The target was a C40 family peptidase from Enterobacteriaceae.

Target sequence: MNASYATVVHHSTFFNIRKMAPVRQDTGTVRETLLAHYRDWQGTPYLWGGSGHHGIDCSALMQHLVQEIAHYSLPRTTTGQITRGQRVSVSRLKPGDLIFFRTGVHQKHVGMYVGKGQFVHASSSKGVTLSRLNNPYWQSRWLDARRLDAFSAHVESLAS

Starting binder sequence: MTEEEARADPDYLAYVAYIKAHPSPTALFDGLEALGLEEYRPDPDDMLKMTPVQIMLEVKRRKQ

Co-folded model of the target and the binder:
């Protein structure tokens, strides 16, 4: 057993998020902008190291969304991306914030919050999809959230 | 594989035994990890709407 997820040491009990995002503000234009770009990628299969429509990984999807919407560059890796922007608590999430999960001993996963308790990501089992933060699987694996000031400001200017 | 066939499967029997022994909000997910089957896991958002036999059927399908 060489590539084992069964050895997750910091599994469910390490990052337990008991609170979901509060009732959202009316930011439907921001959410709709993010979802429009998500739909261009929806269903793209997961491929470790992938960066195209035939296969993409979680951090490459974030690079594409942020570049396409706001021409902002992100690091290629999840480890690089988690260092960018300012930390945001789960109760203060806004559409466009990056969210991070610990999915293995040395494995991180990244998605983009799009409001209404949902986030866009490249799921290893489903490809590019929407998932919900109130799912116990994701709650137990919560790690961090980051707001990219330049990206956030740009997306909000499009909504105005 | 049918649901009847899956209910006799050793992986399914171990999965149900794990869930019974470790009740928790994440037991459906934890059970697959304990059996080393998490790489064949259905999407977590779908799993909460599935029975354990349905989960194991999909795991077996993906493992093929």
């Amino acid at each position: 057993m060489n590539a084992s997820y069964a050895t997750v040491v910091h599994h469910s009990t390490f990052f337990n998020i008991r609170k979901m995002a509060p009732v959202r503000q009316d930011t439907g234009t921001v959410r709709e902008t993010l979802l429009a770009h998500y739909r261009d990628w929806q269903g793209t299969p997961y491929l470790w190291g992938g960066s195209g429509h035939h296969g993409i990984d979680c951090s490459a999807l974030m690079q594409h969304l942020v570049q396409e919407i706001a021409h902002y560059s992100l690091p290629r890796t999840t480890t690089g991306q988690i260092t960018r922007g300012q930390r945001v608590s789960v109760s203060r999430l806004k559409p466009g914030d990056l969210i991070f999960f610990r999915t293995g001993v040395h494995q991180k996963h990244v998605g983009m919050y799009v409001g209404k308790g949902q986030f866009v990501h490249a799921s290893s089992s489903k490809g590019v999809t929407l998932s919900r933060l109130n799912n116990p699987y994701w709650q137990s694996r919560w790690l961090d959230a980051r707001r990219l000031d330049a990206f956030s400001a740009h997306v909000e200017s499009l909504a105005s | 594989m049918t649901e009847e066939e899956a209910r006799a499967d050793p992986d399914y029997l171990a999965y149900v035994a794990y869930i019974k022994a470790h009740p928790s909000p994440t037991a459906l997910f934890d059970g697959l990890e304990a059996l080393g089957l998490e790489e064949y896991r259905p999407d977590p958002d779908d799993m909460l709407k599935m029975t354990p036999v349905q989960i194991m059927l999909e795991v077996k399908r993906r493992k093929q």

All structures and binding outcomes here are computed predictions, and none rests on an experimental measurement.

The first variant carried the binder substitution D46F, which seemed to hurt predicted binding badly. In the starting design, D46 in helix 4 formed a salt bridge with target K126. Phenylalanine has no charge to pair with the lysine, which may be why the variant could not be placed on the target with confidence. The starting design remained the parent sequence, the best so far and the basis for the next variant.

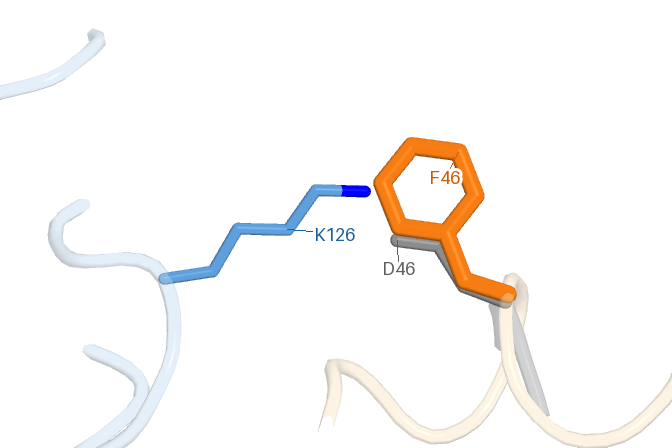
D46F is laid onto the parent pose beside target K126, with the old side chain in gray, the new one in orange and the target in blue. In every panel, a dashed line is a polar contact in that particular model; the text goes by what most predictions agree on, which may be fewer bonds.

In models of the complex, the T26D variant bound far less favorably than the parent sequence. Binder T26, in helix 3, had rested against target P136, and with aspartate there no reliable pose emerged. Threonine has a methyl group suited to a nonpolar proline ring, whereas a carboxylate is costly to shield from water. The substitution was dropped.

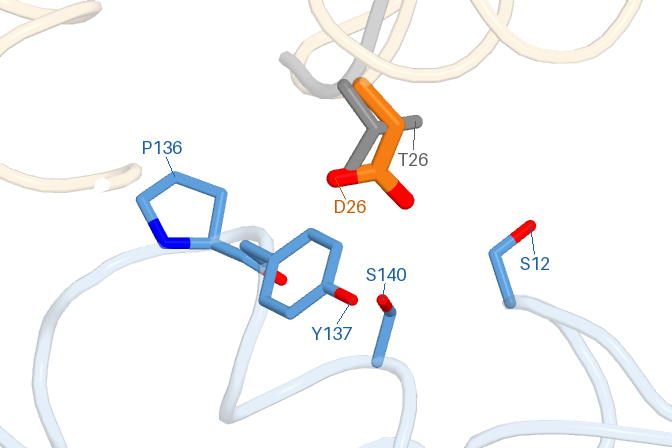
T26D is overlaid on the parent pose, with target S12, P136, Y137 and S140.

The predicted effect of D46S on binding was strongly detrimental, and it was not kept. Serine is small and polar, but it too gave up the salt bridge to target K126 and left the binder without a well-defined placement. Since a bulky and a small replacement fared alike, the missing negative charge was the likeliest cause.

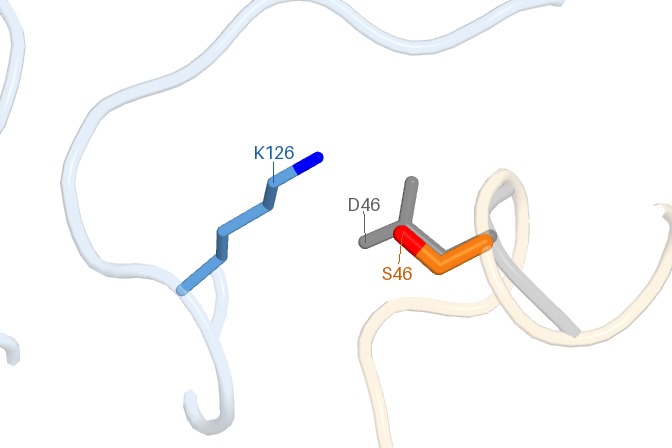
D46S is shown on the parent pose next to target K126.

The R41P variant looked like an improvement in predicted binding. Binder R41, in a loop, had hydrogen-bonded to target Y137 and lain against it, whereas the proline only grazed target S125. The binder shifted and gained two hydrogen bonds to the target backbone, from binder D45 to target R132 and from binder R62 to target S125. Proline restricts a loop's shape, and the new seating may have been worth more than the arginine's contacts. This variant became the parent sequence.

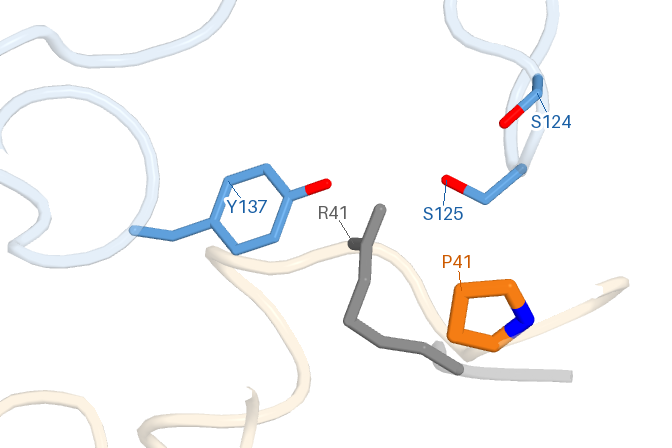
R41P is shown with target S124, S125 and Y137.

Predicted affinity for P25E was compromised, so the parent sequence stayed as it was. This binder loop position lay against target P136 with either side chain, and binder L48 even gained a contact with that same residue. The contacts did not explain the decline.

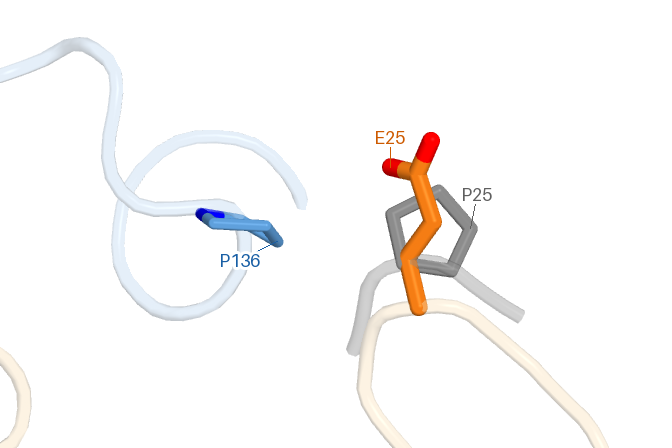
P25E is shown beside target P136.

D45A seemed to do severe harm to predicted binding. From helix 4, binder D45 had made hydrogen bonds to target N135 and to the backbone of target R132, tying the binder to both a loop and a strand. An alanine side chain can make neither bond, which probably explained why no dependable complex was found. The aspartate was retained.

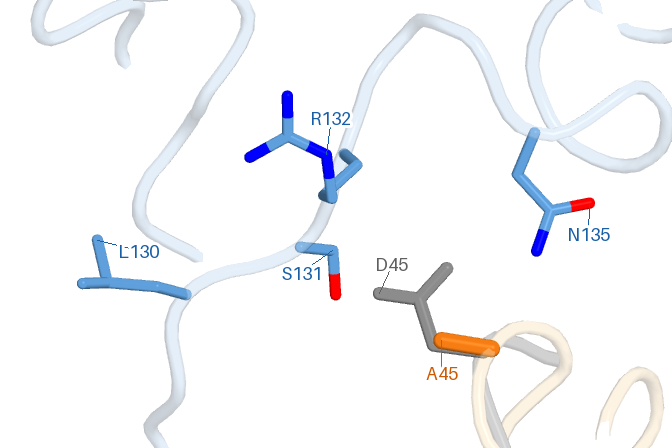
D45A is laid onto the parent pose among target L130, S131, R132 and N135.

Modelled with the target, the P44S variant bound much less favorably than the parent sequence and was set aside. Binder P44, in helix 4, had packed against target Y137 while its backbone hydrogen-bonded to target N135. The variant had no settled pose. Serine could in principle keep the backbone bond, so the loss more likely came from removing the proline ring, which both fits against aromatic side chains and stiffens the backbone.

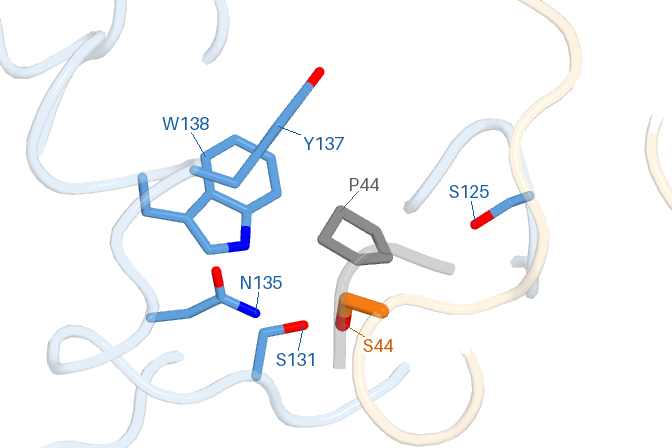
P44S is overlaid on the parent pose, with target S125, S131, N135, Y137 and W138.

The computed effect of E33Q on binding was detrimental. Binder E33, in helix 3, had formed a salt bridge with target R141, which the glutamine only brushed. The hydrogen bond from binder R62 to the backbone of target S125 also disappeared. Glutamine has nearly the shape of glutamate without the charge, suggesting that the charge was what helped here. E33 stayed.

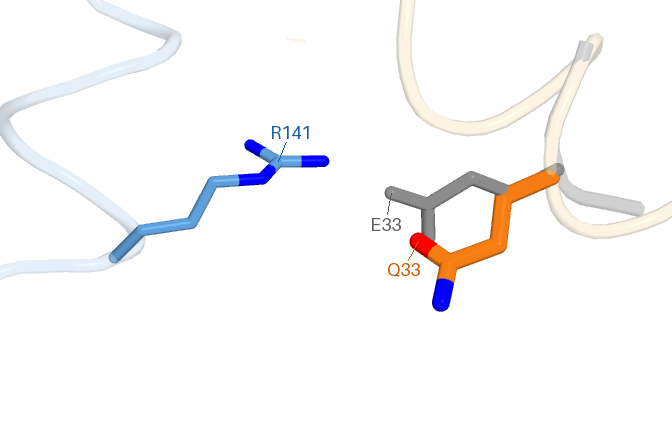
E33Q is shown beside target R141.

The variant combining L13Q, I19M, A21R and D43S looked like a large step backward in the predictions. The first three positions, in binder helix 2, had no steady contact with the target, while binder loop residue D43 had leaned against target K126. No trustworthy pose was obtained. D43S was the natural suspect, as it removed an acid beside a lysine, but the helix 2 substitutions could also have disturbed the fold. None of the four was carried forward.

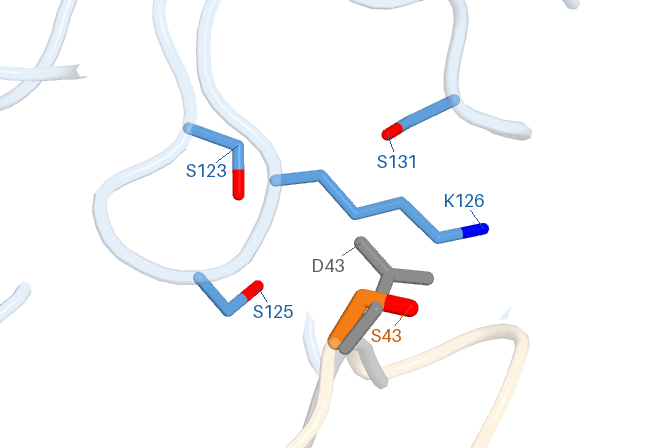
D43S is shown on the parent pose with target S123, S125, K126 and S131.

Predicted affinity for E38G was improved. This binder loop position made no lasting contact with the target before or after, so contacts did not account for the gain. Glycine allows backbone angles that other residues disfavor and may have eased the loop, though that was only a guess. E38G joined R41P in the parent sequence.

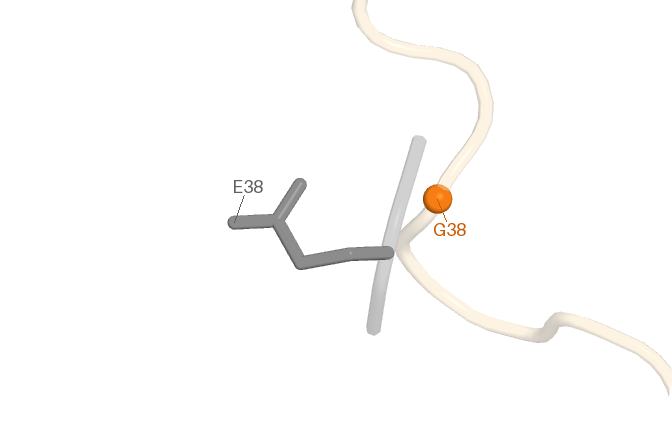
E38G is shown with no target residue near enough to draw.

D43N seemed to hurt modelled binding greatly. In the current parent sequence, binder D43 hydrogen-bonded to target S125 and lay against target K126. Asparagine kept both contacts, adding a hydrogen bond to target S123 and a backbone hydrogen bond to target S125. Meanwhile, binder D45 traded its bond to the backbone of target R132 for bonding and packing with target S131, and binder P25 and T26 lost contact with target F14. The extra hydrogen bonds apparently could not make up for those losses or for the missing charge near the lysine, and the variant was discarded.

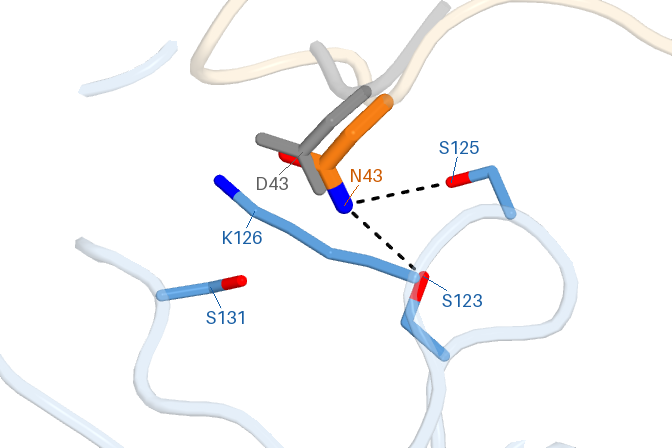
D43N is shown among target S123, S125, K126 and S131.

In the computed complex, the variant with A6V, P25E, L28P and P41Q bound more favorably than the parent sequence. Binder positions 6, in helix 1, and 28, in helix 3, had no steady target contact in either form. Binder E25 kept the proline's contact with target P136 but not with target F14, and binder Q41 lightly touched target Y137 as well as S125. Binder T26 also lost target F14, and binder D43 lost its hydrogen bond to target S125.

These contacts offered no clear reason for the gain, and no single substitution could take the credit. P25E had been unfavorable alone in an earlier parent sequence, so its cost was either outweighed or dependent on context. All four substitutions were carried forward.

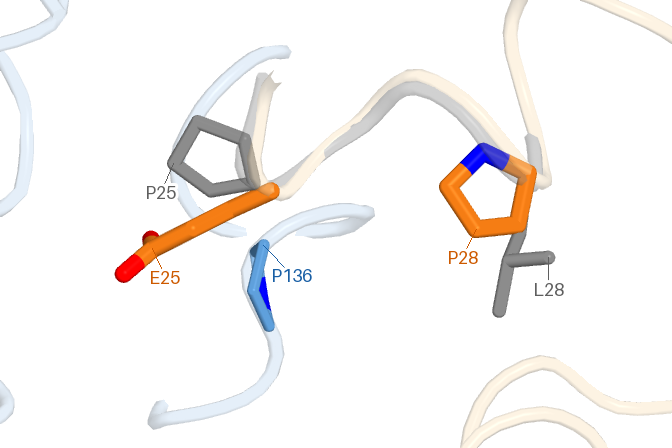
P25E and L28P are shown near target P136, with the old binder laid onto the new pose.

The effect of F29L on predicted binding was highly detrimental. Binder F29, in helix 3, had packed against target Y137, and the leucine variant found no convincing position on the target. Leucine is also hydrophobic, so the tyrosine appeared to need the reach or the flat surface of an aromatic ring. F29 was kept.

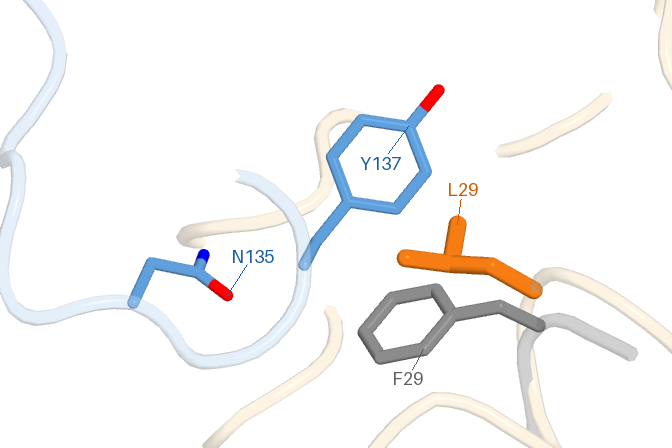
F29L is shown with target N135 and Y137.

Together, E25D, F29Y, Q41Y and K49R looked like a major setback for predicted binding. Binder D25 still met target P136, binder Y29 stayed against target Y137 and added a hydrogen bond to target N135, and binder Y41 also settled against target Y137. In helix 4, binder R49 held a positive charge near target R132, as the lysine had. Crowding around the target tyrosine or greater charge repulsion was conceivable, but the contacts did not explain so large a decline. The parent sequence was unchanged.

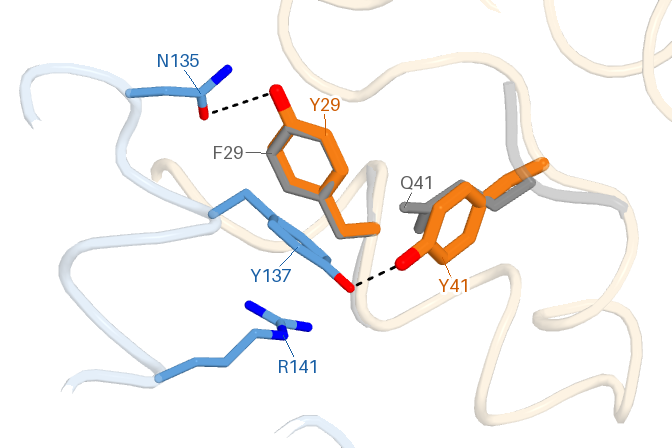
F29Y and Q41Y are shown with target N135, Y137 and R141, with the old binder laid onto the new pose.

Computed affinity for D43K was severely compromised. Where binder D43 had sat against target K126, the substitution put one lysine next to another, and the binder could no longer be placed reliably. Repulsion was a plausible cause, and together with the asparagine and serine variants this pointed to a need for negative charge at position 43. The variant was not adopted.

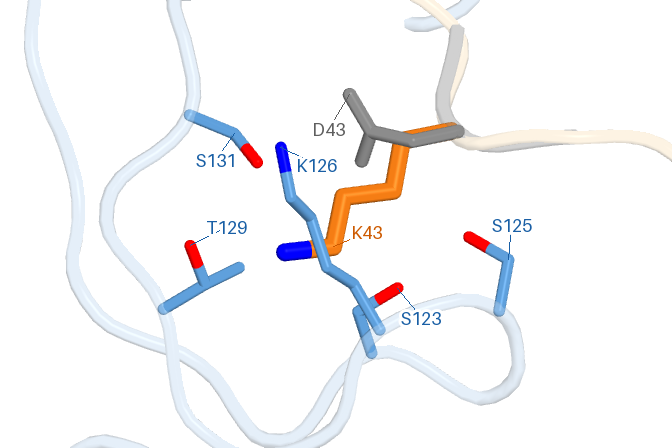
D43K is overlaid on the parent pose, with target S123, S125, K126, T129 and S131.

The combination of E25W, D30Y, P42Q and L48V seemed to damage predicted binding heavily. In the binder's loops, E25 had rested on target P136 and P42 had skimmed target S125. Binder D30, in helix 3, had just reached target R141, and binder L48, in helix 4, had packed against target N135. The variant gave no credible pose and was dropped. Added aromatic bulk, a looser loop or valine's shorter reach could each have contributed.

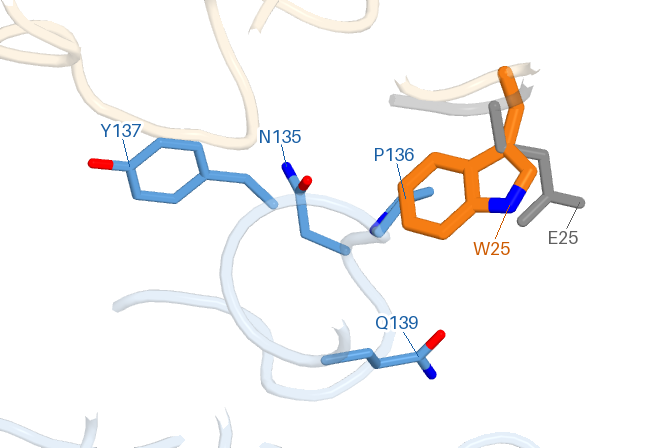
E25W is laid onto the parent pose near target N135, P136, Y137 and Q139.

In models with the target, the variant carrying Y15F, T26D, F29Y and L48D bound far less favorably than the parent sequence. Binder Y15, in helix 2, had made no steady target contact, but binder T26, F29 and L48 had packed against target P136, Y137 and N135, respectively. The variant put carboxylates at two of these packing positions, and its placement was uncertain. T26D had already been very unfavorable alone and might have been enough. All four substitutions were left out.

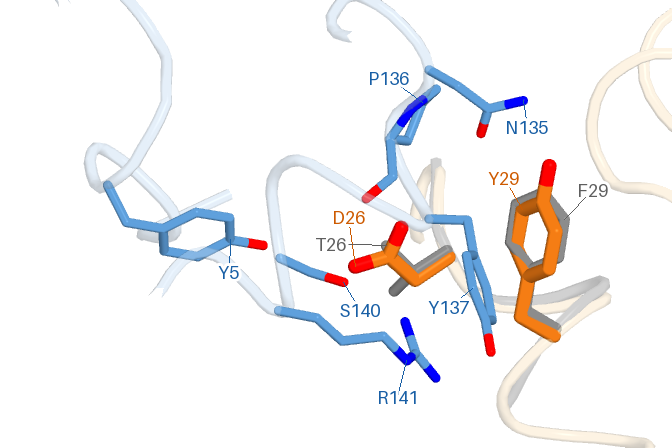
T26D and F29Y are shown on the parent pose with target Y5, N135, P136, Y137, S140 and R141.

The joint effect of E25D, F29L, D45T and D46E on binding was predicted to be strongly detrimental. Binder E25 and F29 had covered target P136 and Y137, binder D45 had hydrogen-bonded to target N135 and the R132 backbone, and binder D46 had paired with target K126. No reliable complex remained, and the parent sequence stood. F29L alone could have explained this, so the variant said little about whether threonine at 45 or glutamate at 46 was tolerable.

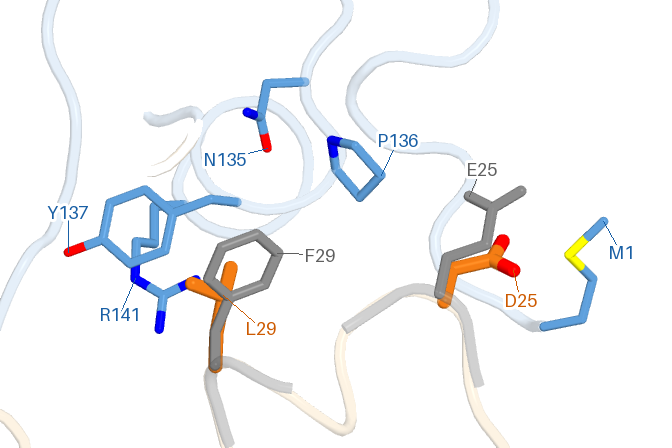
E25D and F29L are overlaid on the parent pose, with target M1, N135, P136, Y137 and R141.

The best design overall carried A6V, P25E, L28P, E38G and R41Q relative to the start, with position 41 having passed through proline. Its interface was modelled with confidence, and its predicted binding was far better than that of the starting design.

Final binder sequence: MTEEEVRADPDYLAYVAYIKAHPSETAPFDGLEALGLGEYQPDPDDMLKMTPVQIMLEVKRRKQ

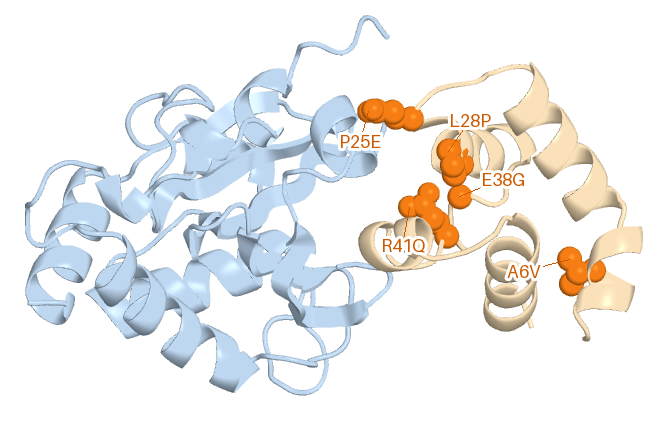
The whole final complex is shown with the target in pale blue, the binder in pale orange and the side chains that differ from the start as orange spheres.

Overall, the predictions favored a binder that paired an acidic cluster with close packing around target P136 and Y137. The cluster consisted of binder D43 and D46 at target K126, and binder D45 bonded to target N135 and the backbone of target R132. An acid was also preferred at binder position 33, near target R141. For packing, the models favored phenylalanine at binder 29 and proline at 44 against target Y137, and threonine at binder 26 against target P136. Binder E25, L48 and R62 added contacts with target P136, N135 and S125, respectively, although none was shown to be the best choice for its position.

The changes to avoid, by these predictions, were neutralizing or reversing the acidic cluster, placing an acid at binder 26, and removing the rings at 29 or 44. Additional hydrogen bonds were no guarantee of better predicted binding. The gains came from variants that left this core intact and changed its surroundings, including glycine at binder 38 and the replacement of arginine at 41.